# Tuning a minibinder against the KH domain of yeast hnRNP K-like protein 2

The target was the KH domain of heterogeneous nuclear RNP K-like protein 2 from Saccharomyces cerevisiae.

Target sequence: IGYVRLIVANSHISSIIGKAGATIKSLINKHGVKIVASKDFLPASDERIIEIQGFPGSITNVLIEI

Starting binder: SSRFEMIQMNMKGDGTIEERAEQIRRLLKAVFGAVKDLRLERMERLSDSEAEMIYYLERRSGRRYFIFATLELKGGKVIDDLAYAQRADNN

Predicted structure:
Amino acid sequence: IGYVRLIVANSHISSIIGKAGATIKSLINKHGVKIVASKDFLPASDERIIEIQGFPGSITNVLIEI
Amino acid sequence: SSRFEMIQMNMKGDGTIEERAEQIRRLLKAVFGAVKDLRLERMERLSDSEAEMIYYLERRSGRRYFIFATLELKGGKVIDDLAYAQRADNN
């Protein structure tokens, strides 16, 4: 088990979350991972941090799909 | 999708240094996407309990990174790691 922390454009995070969180819930359930996006933007940026936790293969599969 | 930048990763589990290096390499490809070049620049065992690895990564866009990984060892096997990426554009 492990995690990755990524810098992601806010528009991309919106796509990952989806309307009413439907997309992110599907990803979590489908791949058996935990996904959390930061509320705050990085300094002088419109980018945010997303963290994905799970088995290495599951994290990889999420990354390929998003 | 290929628009991510990694700032940190950590993977638990044991294995050889070589196996962990390949696992990290695969994950780096998944995170960074369109990779033009990815090389293991340095691998050094620092003690009975610690090793260090440095990867060089260049995207097709030309953006370049060094990935620094510290490995925790027990009985000659990796039991934990911590890696982070740093942009290489300024030096």

All structures and effects on binding described here were computational predictions, not measurements.

## The binder's first strand and helix

The first variant combined Glu5Ile and Met6Gln in the binder's first strand and underperformed the starting design in silico. Glu5 had made a backbone hydrogen bond with target Ile7, and Met6 had rested against target Leu6. The variant could not be placed reliably, leaving each swap's role unknown. The starting design remained the parent, the best design so far, on which each variant was built.

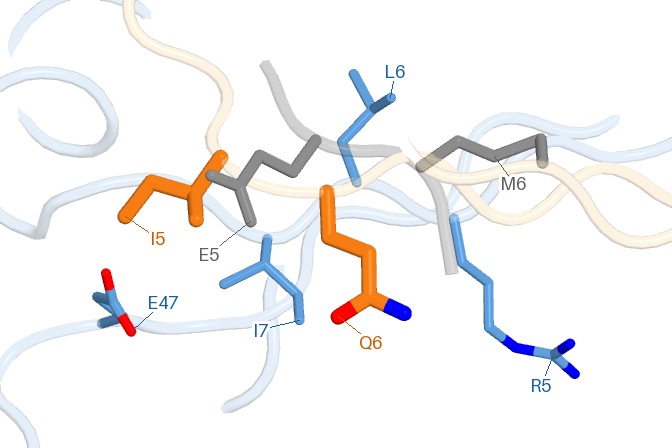
Glu5Ile and Met6Gln near target Arg5, Leu6, Ile7 and Glu47, with old side chains gray, new ones orange and target residues blue. Each close-up shows one of several predicted models, with close polar atoms joined by dashes; only those that persist from model to model count as bonds in the text.

Leu27Met with Ala30Gly, in the first helix, was predicted to be damaging. Leu27 had touched target Ile59 and Ala30 target Leu63, but the variant had no dependable binding geometry. Glycine may have loosened the helix, although it was not tested alone.

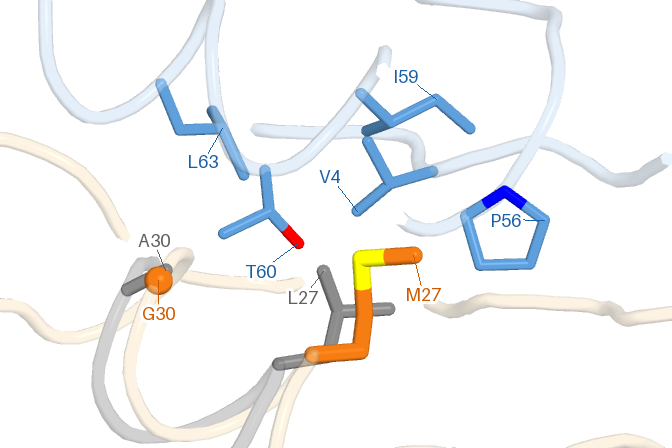
Leu27Met and Ala30Gly with target Ile59, Thr60 and Leu63.

Met11Phe with Lys77Arg gave a predicted gain, and both were carried forward. Met11, in the first strand, had contacted target Gly2, Tyr3 and Pro56; phenylalanine kept these and added Val4 and Ile59. Neither residue at position 77, in the fifth strand, engaged the target consistently. Better filling of a hydrophobic patch was a plausible cause, though the swaps were not separated.

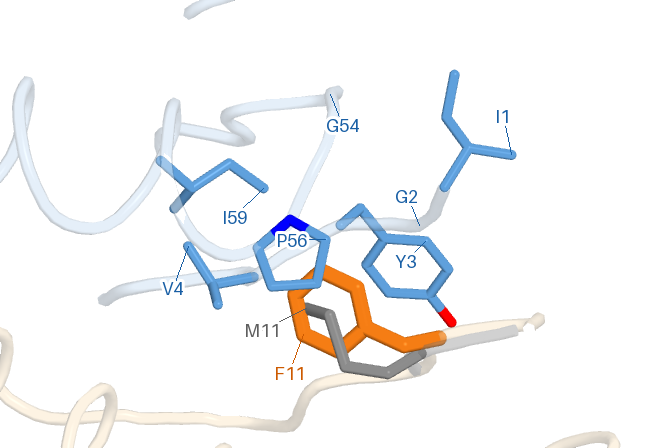
Met11Phe among target Gly2, Tyr3, Val4, Pro56 and Ile59.

## Along the paired strands

Predicted affinity increased with Gln8Glu, which joined the parent. Like glutamine, glutamate hydrogen-bonded to target Tyr3, lay against Tyr3 and Arg5, and paired with the Arg5 backbone. Its negative charge added a salt bridge to that arginine with little change in shape, which probably explained the gain.

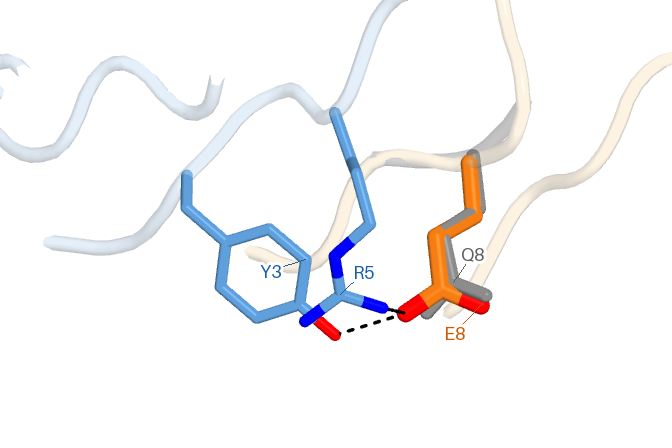
Gln8Glu beside target Tyr3 and Arg5.

Glu5Arg was predicted to be tolerated, without enough benefit to be kept. Arginine preserved the backbone bond to target Ile7, leaned on that residue and formed a salt bridge with target Glu47, while binder Phe11 lost touch with target Tyr3. A new charge pair thus did not guarantee a gain.

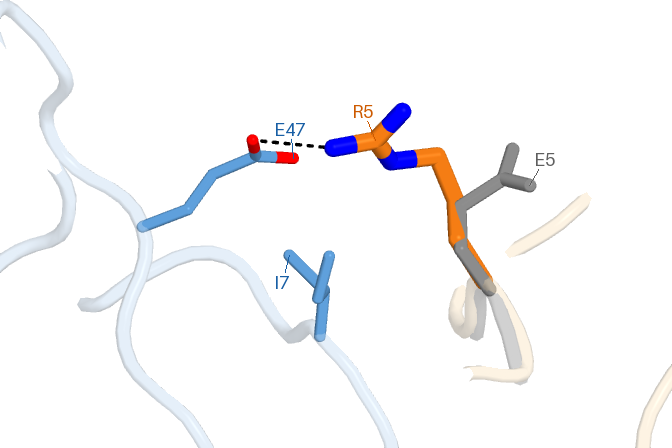
Glu5Arg beside target Ile7 and Glu47.

Met6Leu outperformed the parent in silico and was adopted. Methionine had packed against target Leu6, whereas leucine only grazed target Val4, Arg5 and Leu6, and binder Phe11 lost its contact with target Tyr3. The contacts did not explain the improvement.

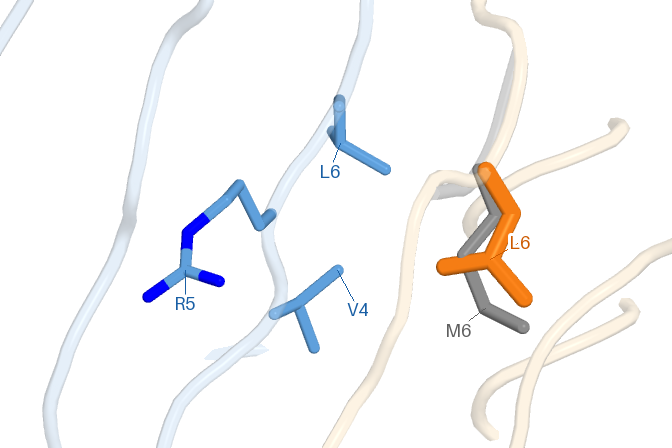
Met6Leu facing target Val4, Arg5 and Leu6.

## Strand and helix positions facing target Tyr3 and Pro56

Glu8Lys with Leu27Trp produced a large predicted loss. No reliable complex emerged to replace the one in which Glu8 paired with target Arg5 and Leu27 met target Ile59. Lysine could have repelled the arginine, tryptophan could have crowded the interface, or both.

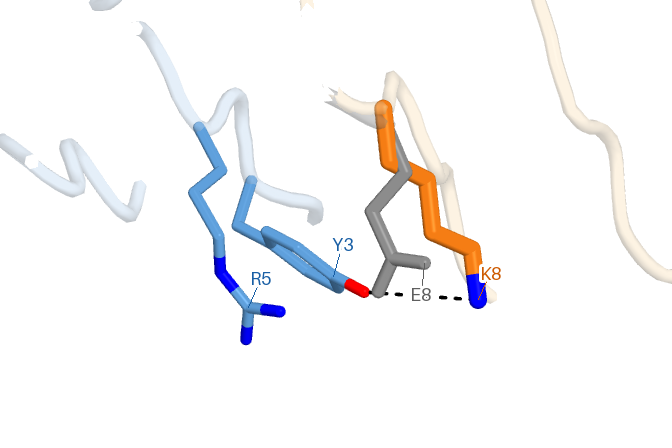
Glu8Lys with target Tyr3 and Arg5.

Gln23Leu, in the first helix, left predicted affinity about the same and was not kept. Both side chains touched target Pro56, and binder Phe11 regained target Tyr3. A more hydrophobic partner for the proline seemed to offer little.

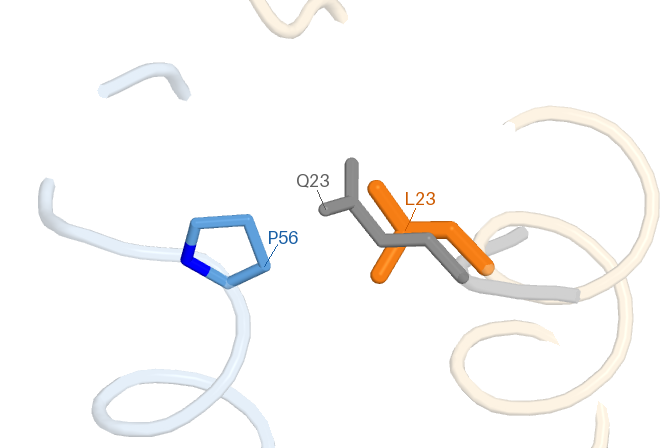
Gln23Leu next to target Pro56.

Predicted affinity decreased with Glu8Ala. Alanine held the backbone bond to target Arg5 but gave up the salt bridge, the hydrogen bond to target Tyr3 and the packing against both. This single swap suggested that the glutamate side chain contributed beyond strand pairing.

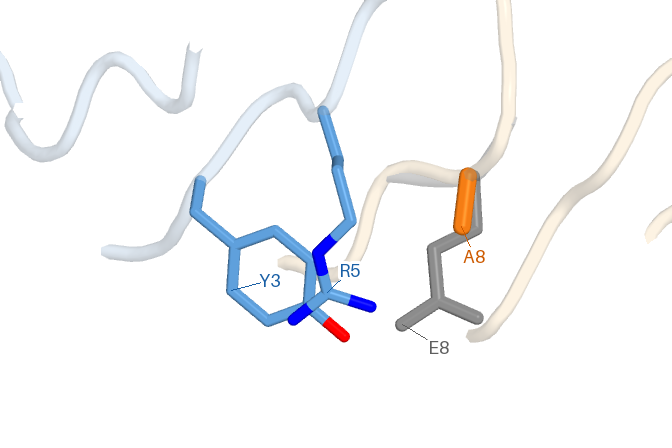
Glu8Ala opposite target Tyr3 and Arg5.

Phe11Tyr with Ala30Leu was predicted to be severely damaging. Tyrosine kept target Val4, Pro56 and Ile59 but lost Gly2, while Leu30 stayed on target Leu63 and traded Thr60 for Ile64. Elsewhere, binder Phe4 shifted from target Leu63 to Ile16, and binder Glu5 approached the like-charged target Glu47. The added hydroxyl or the bulkier helix residue may have displaced the binder.

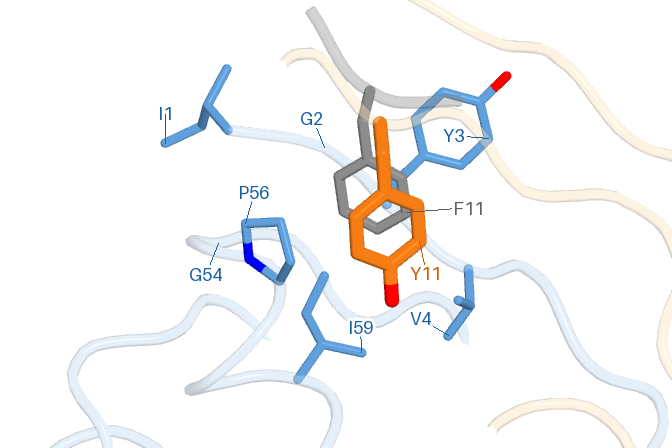
Phe11Tyr among target Gly2, Val4, Pro56 and Ile59.

## The hydrophobic patch around target Val4 and Ile59

Leu27Ala underperformed in silico. Leucine had reached target Ile59, but alanine only brushed Thr60 and Leu63. Binder Lys12 also lost its backbone bond to target Ile1, and binder Phe11 its contact with target Gly2, so this helix residue may have helped seat the strand.

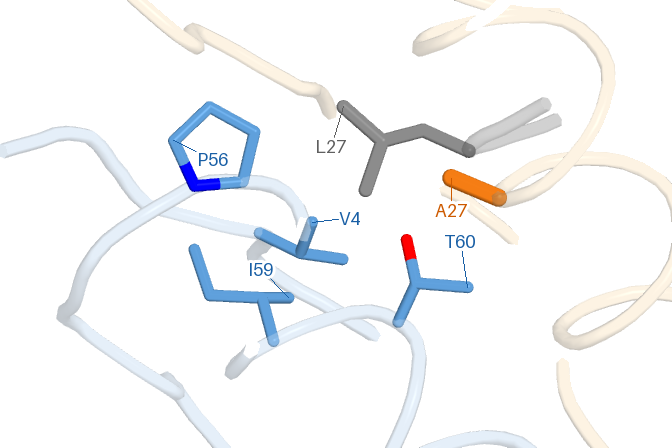
Leu27Ala near target Val4, Pro56, Ile59 and Thr60.

Met9Ile was predicted to be neutral, and the parent stood. Methionine had rested on target Val4, while isoleucine only skimmed Tyr3 and Val4. Binder Phe11 lost target Gly2, Val4 and Ile59, and binder Leu27 gained target Leu63. It was unclear why the thinner packing cost so little.

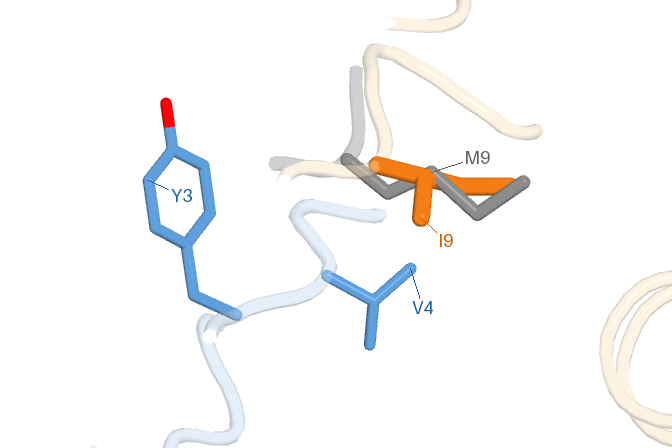
Met9Ile beside target Tyr3 and Val4.

Predicted affinity decreased sharply with Leu27Tyr. Leucine's contact with target Ile59 gave way to a complex too uncertain to interpret. Together with the alanine result, this suggested a space suited to a medium aliphatic side chain rather than a large ring with a polar tip.

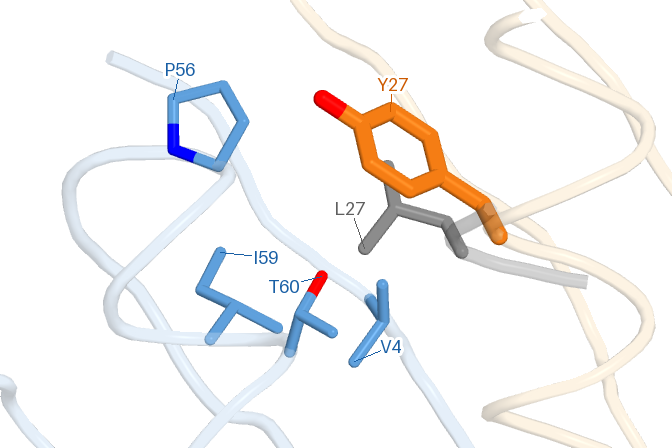
Leu27Tyr near target Val4, Pro56, Ile59 and Thr60.

## The binder's N-terminal loop

Arg3Lys with Leu6His underperformed by a wide margin in silico. Both original residues had made only glancing contacts. Lys3 now lay against target His12 and hydrogen-bonded to the backbone of target Ile66, while His6 touched target Ile7. However, the backbone bonds from binder Glu5 to target Ile7 and from binder Ile7 to target Arg5 disappeared. Broken strand pairing probably outweighed the new contacts.

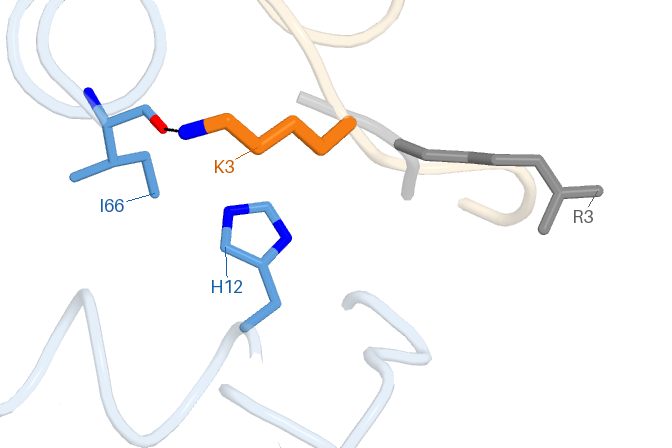
Arg3Lys with target His12 and Ile66.

Phe4Asp with Gln23Val was predicted to be tolerated but was not adopted. Phe4 had contacted target Leu6, Val8, His12, Leu63 and Ile66; aspartate kept Val8 and hydrogen-bonded to His12. Val23 still touched target Pro56. The new polar bond, along with binder Val31 reaching target Leu63, may have offset the missing ring.

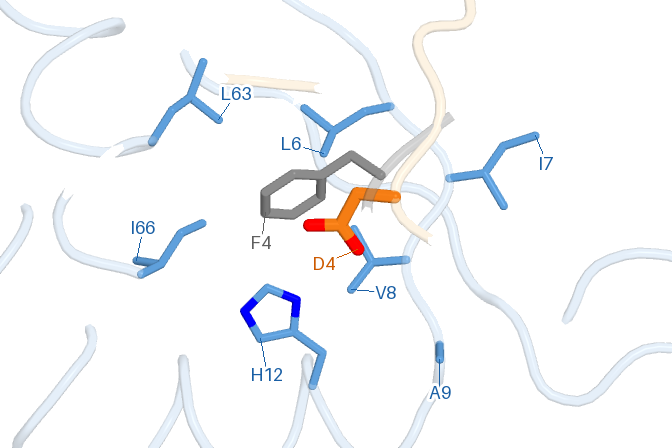
Phe4Asp among target Leu6, Val8, His12, Leu63 and Ile66.

## The first strand and outlying loops

Phe11Ile made little predicted difference, so phenylalanine stayed. Isoleucine retained target Pro56 but lost Gly2, Val4 and Ile59. Binder Leu27 picked up target Val4, perhaps compensating for the smaller side chain.

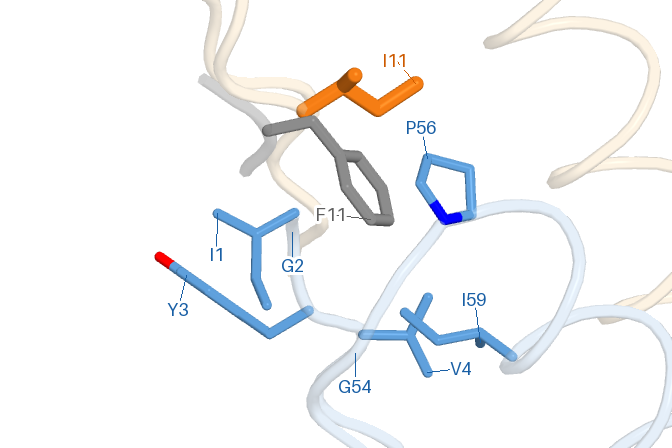
Phe11Ile among target Gly2, Val4, Pro56 and Ile59.

Glu5Gln with Ala30Glu brought a predicted loss. Gln5 kept its contacts with target Ile7 and added a hydrogen bond to target Glu47. Glu30 lay against target Leu63 and Ile64, where alanine had met Thr60 and Leu63. Placing a charge beside hydrophobic residues was a plausible cost, though neither swap was isolated.

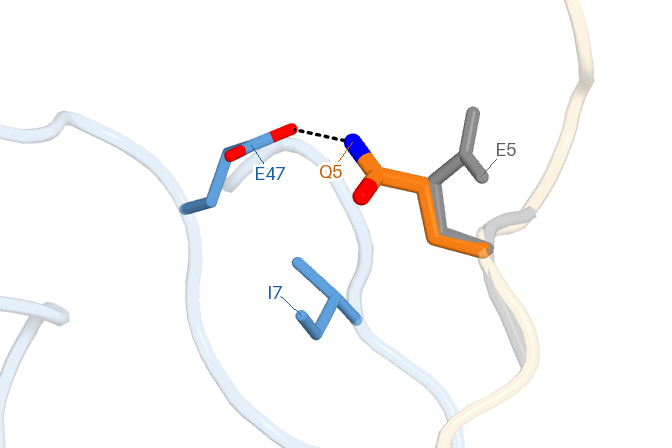
Glu5Gln beside target Ile7 and Glu47.

Met9Trp was predicted to be strongly damaging. Tryptophan still touched target Val4, but binder Phe11 lost target Val4 and Ile59, and binder Ala30 lost target Thr60. Because Met9Ile had shed similar Phe11 contacts without penalty, the bulk of the ring seemed the likelier cause.

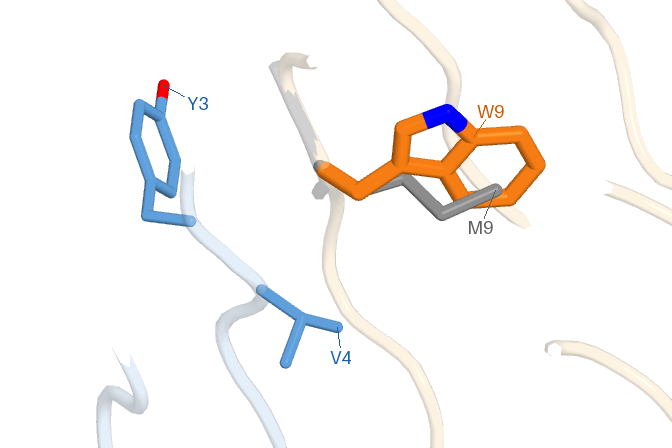
Met9Trp beside target Tyr3 and Val4.

Gly15Asp with Ala88Leu was predicted to be advantageous, and both swaps were kept. These loop positions made no persistent target contact before or after, although binder Phe11 regained target Tyr3. An indirect effect on the binder's shape was possible, but the contacts gave no clear explanation.

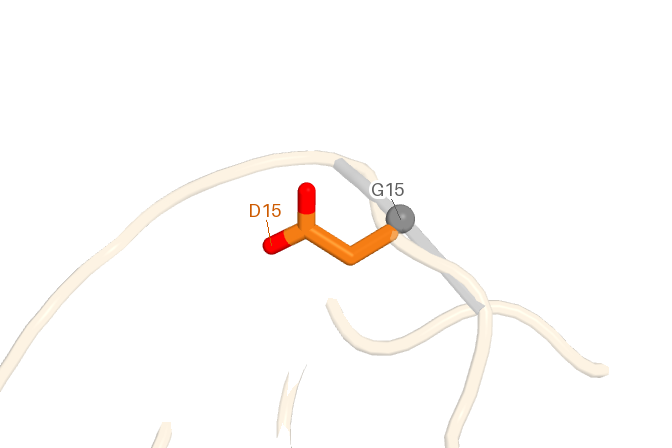
Gly15Asp, with no target residue near enough to be drawn.

## What the target wants from a binder

The best design carried Met6Leu, Gln8Glu, Met11Phe, Gly15Asp, Lys77Arg and Ala88Leu. It far outperformed the starting binder in silico, and its interface was modelled with confidence.

Final binder: SSRFELIEMNFKGDDTIEERAEQIRRLLKAVFGAVKDLRLERMERLSDSEAEMIYYLERRSGRRYFIFATLELKGGRVIDDLAYAQRLDNN

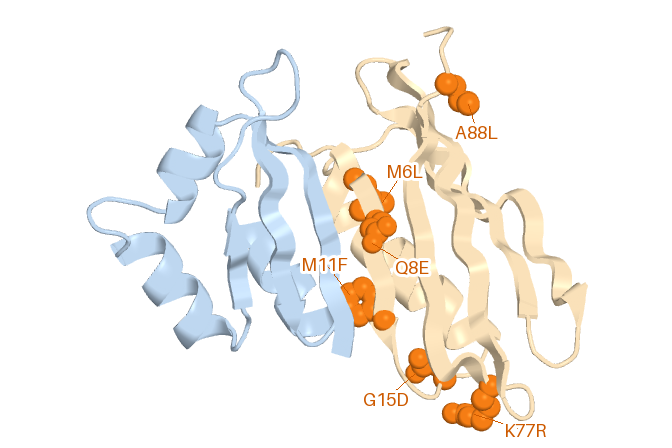
The whole final complex, with the target pale blue, the binder pale orange and side chains that differ from the start as orange spheres.

The predictions favored a binder strand paired with the target's first strand, through backbone bonds from binder positions 5, 7, 8, 10 and 12 to target Ile7, Arg5, Tyr3 and Ile1. Along that binder strand, they preferred glutamate at 8, facing target Arg5 and Tyr3, and leucine at 6. The hydrophobic patch of target Val4, Pro56 and Ile59 suited phenylalanine or isoleucine at binder position 11 and methionine or isoleucine at 9. In the binder's helix, leucine at 27 and alanine at 30 fared best, although Leu27 had no steady target contact in the final model. Positions 4, 5 and 23 accepted quite different side chains.

The predictions disfavored alanine at binder position 8, tryptophan at 9, and alanine or tyrosine at 27. Lysine at 8, polar residues at 6, tyrosine at 11 and replacements for Ala30 also looked risky, though these were tried only alongside other swaps.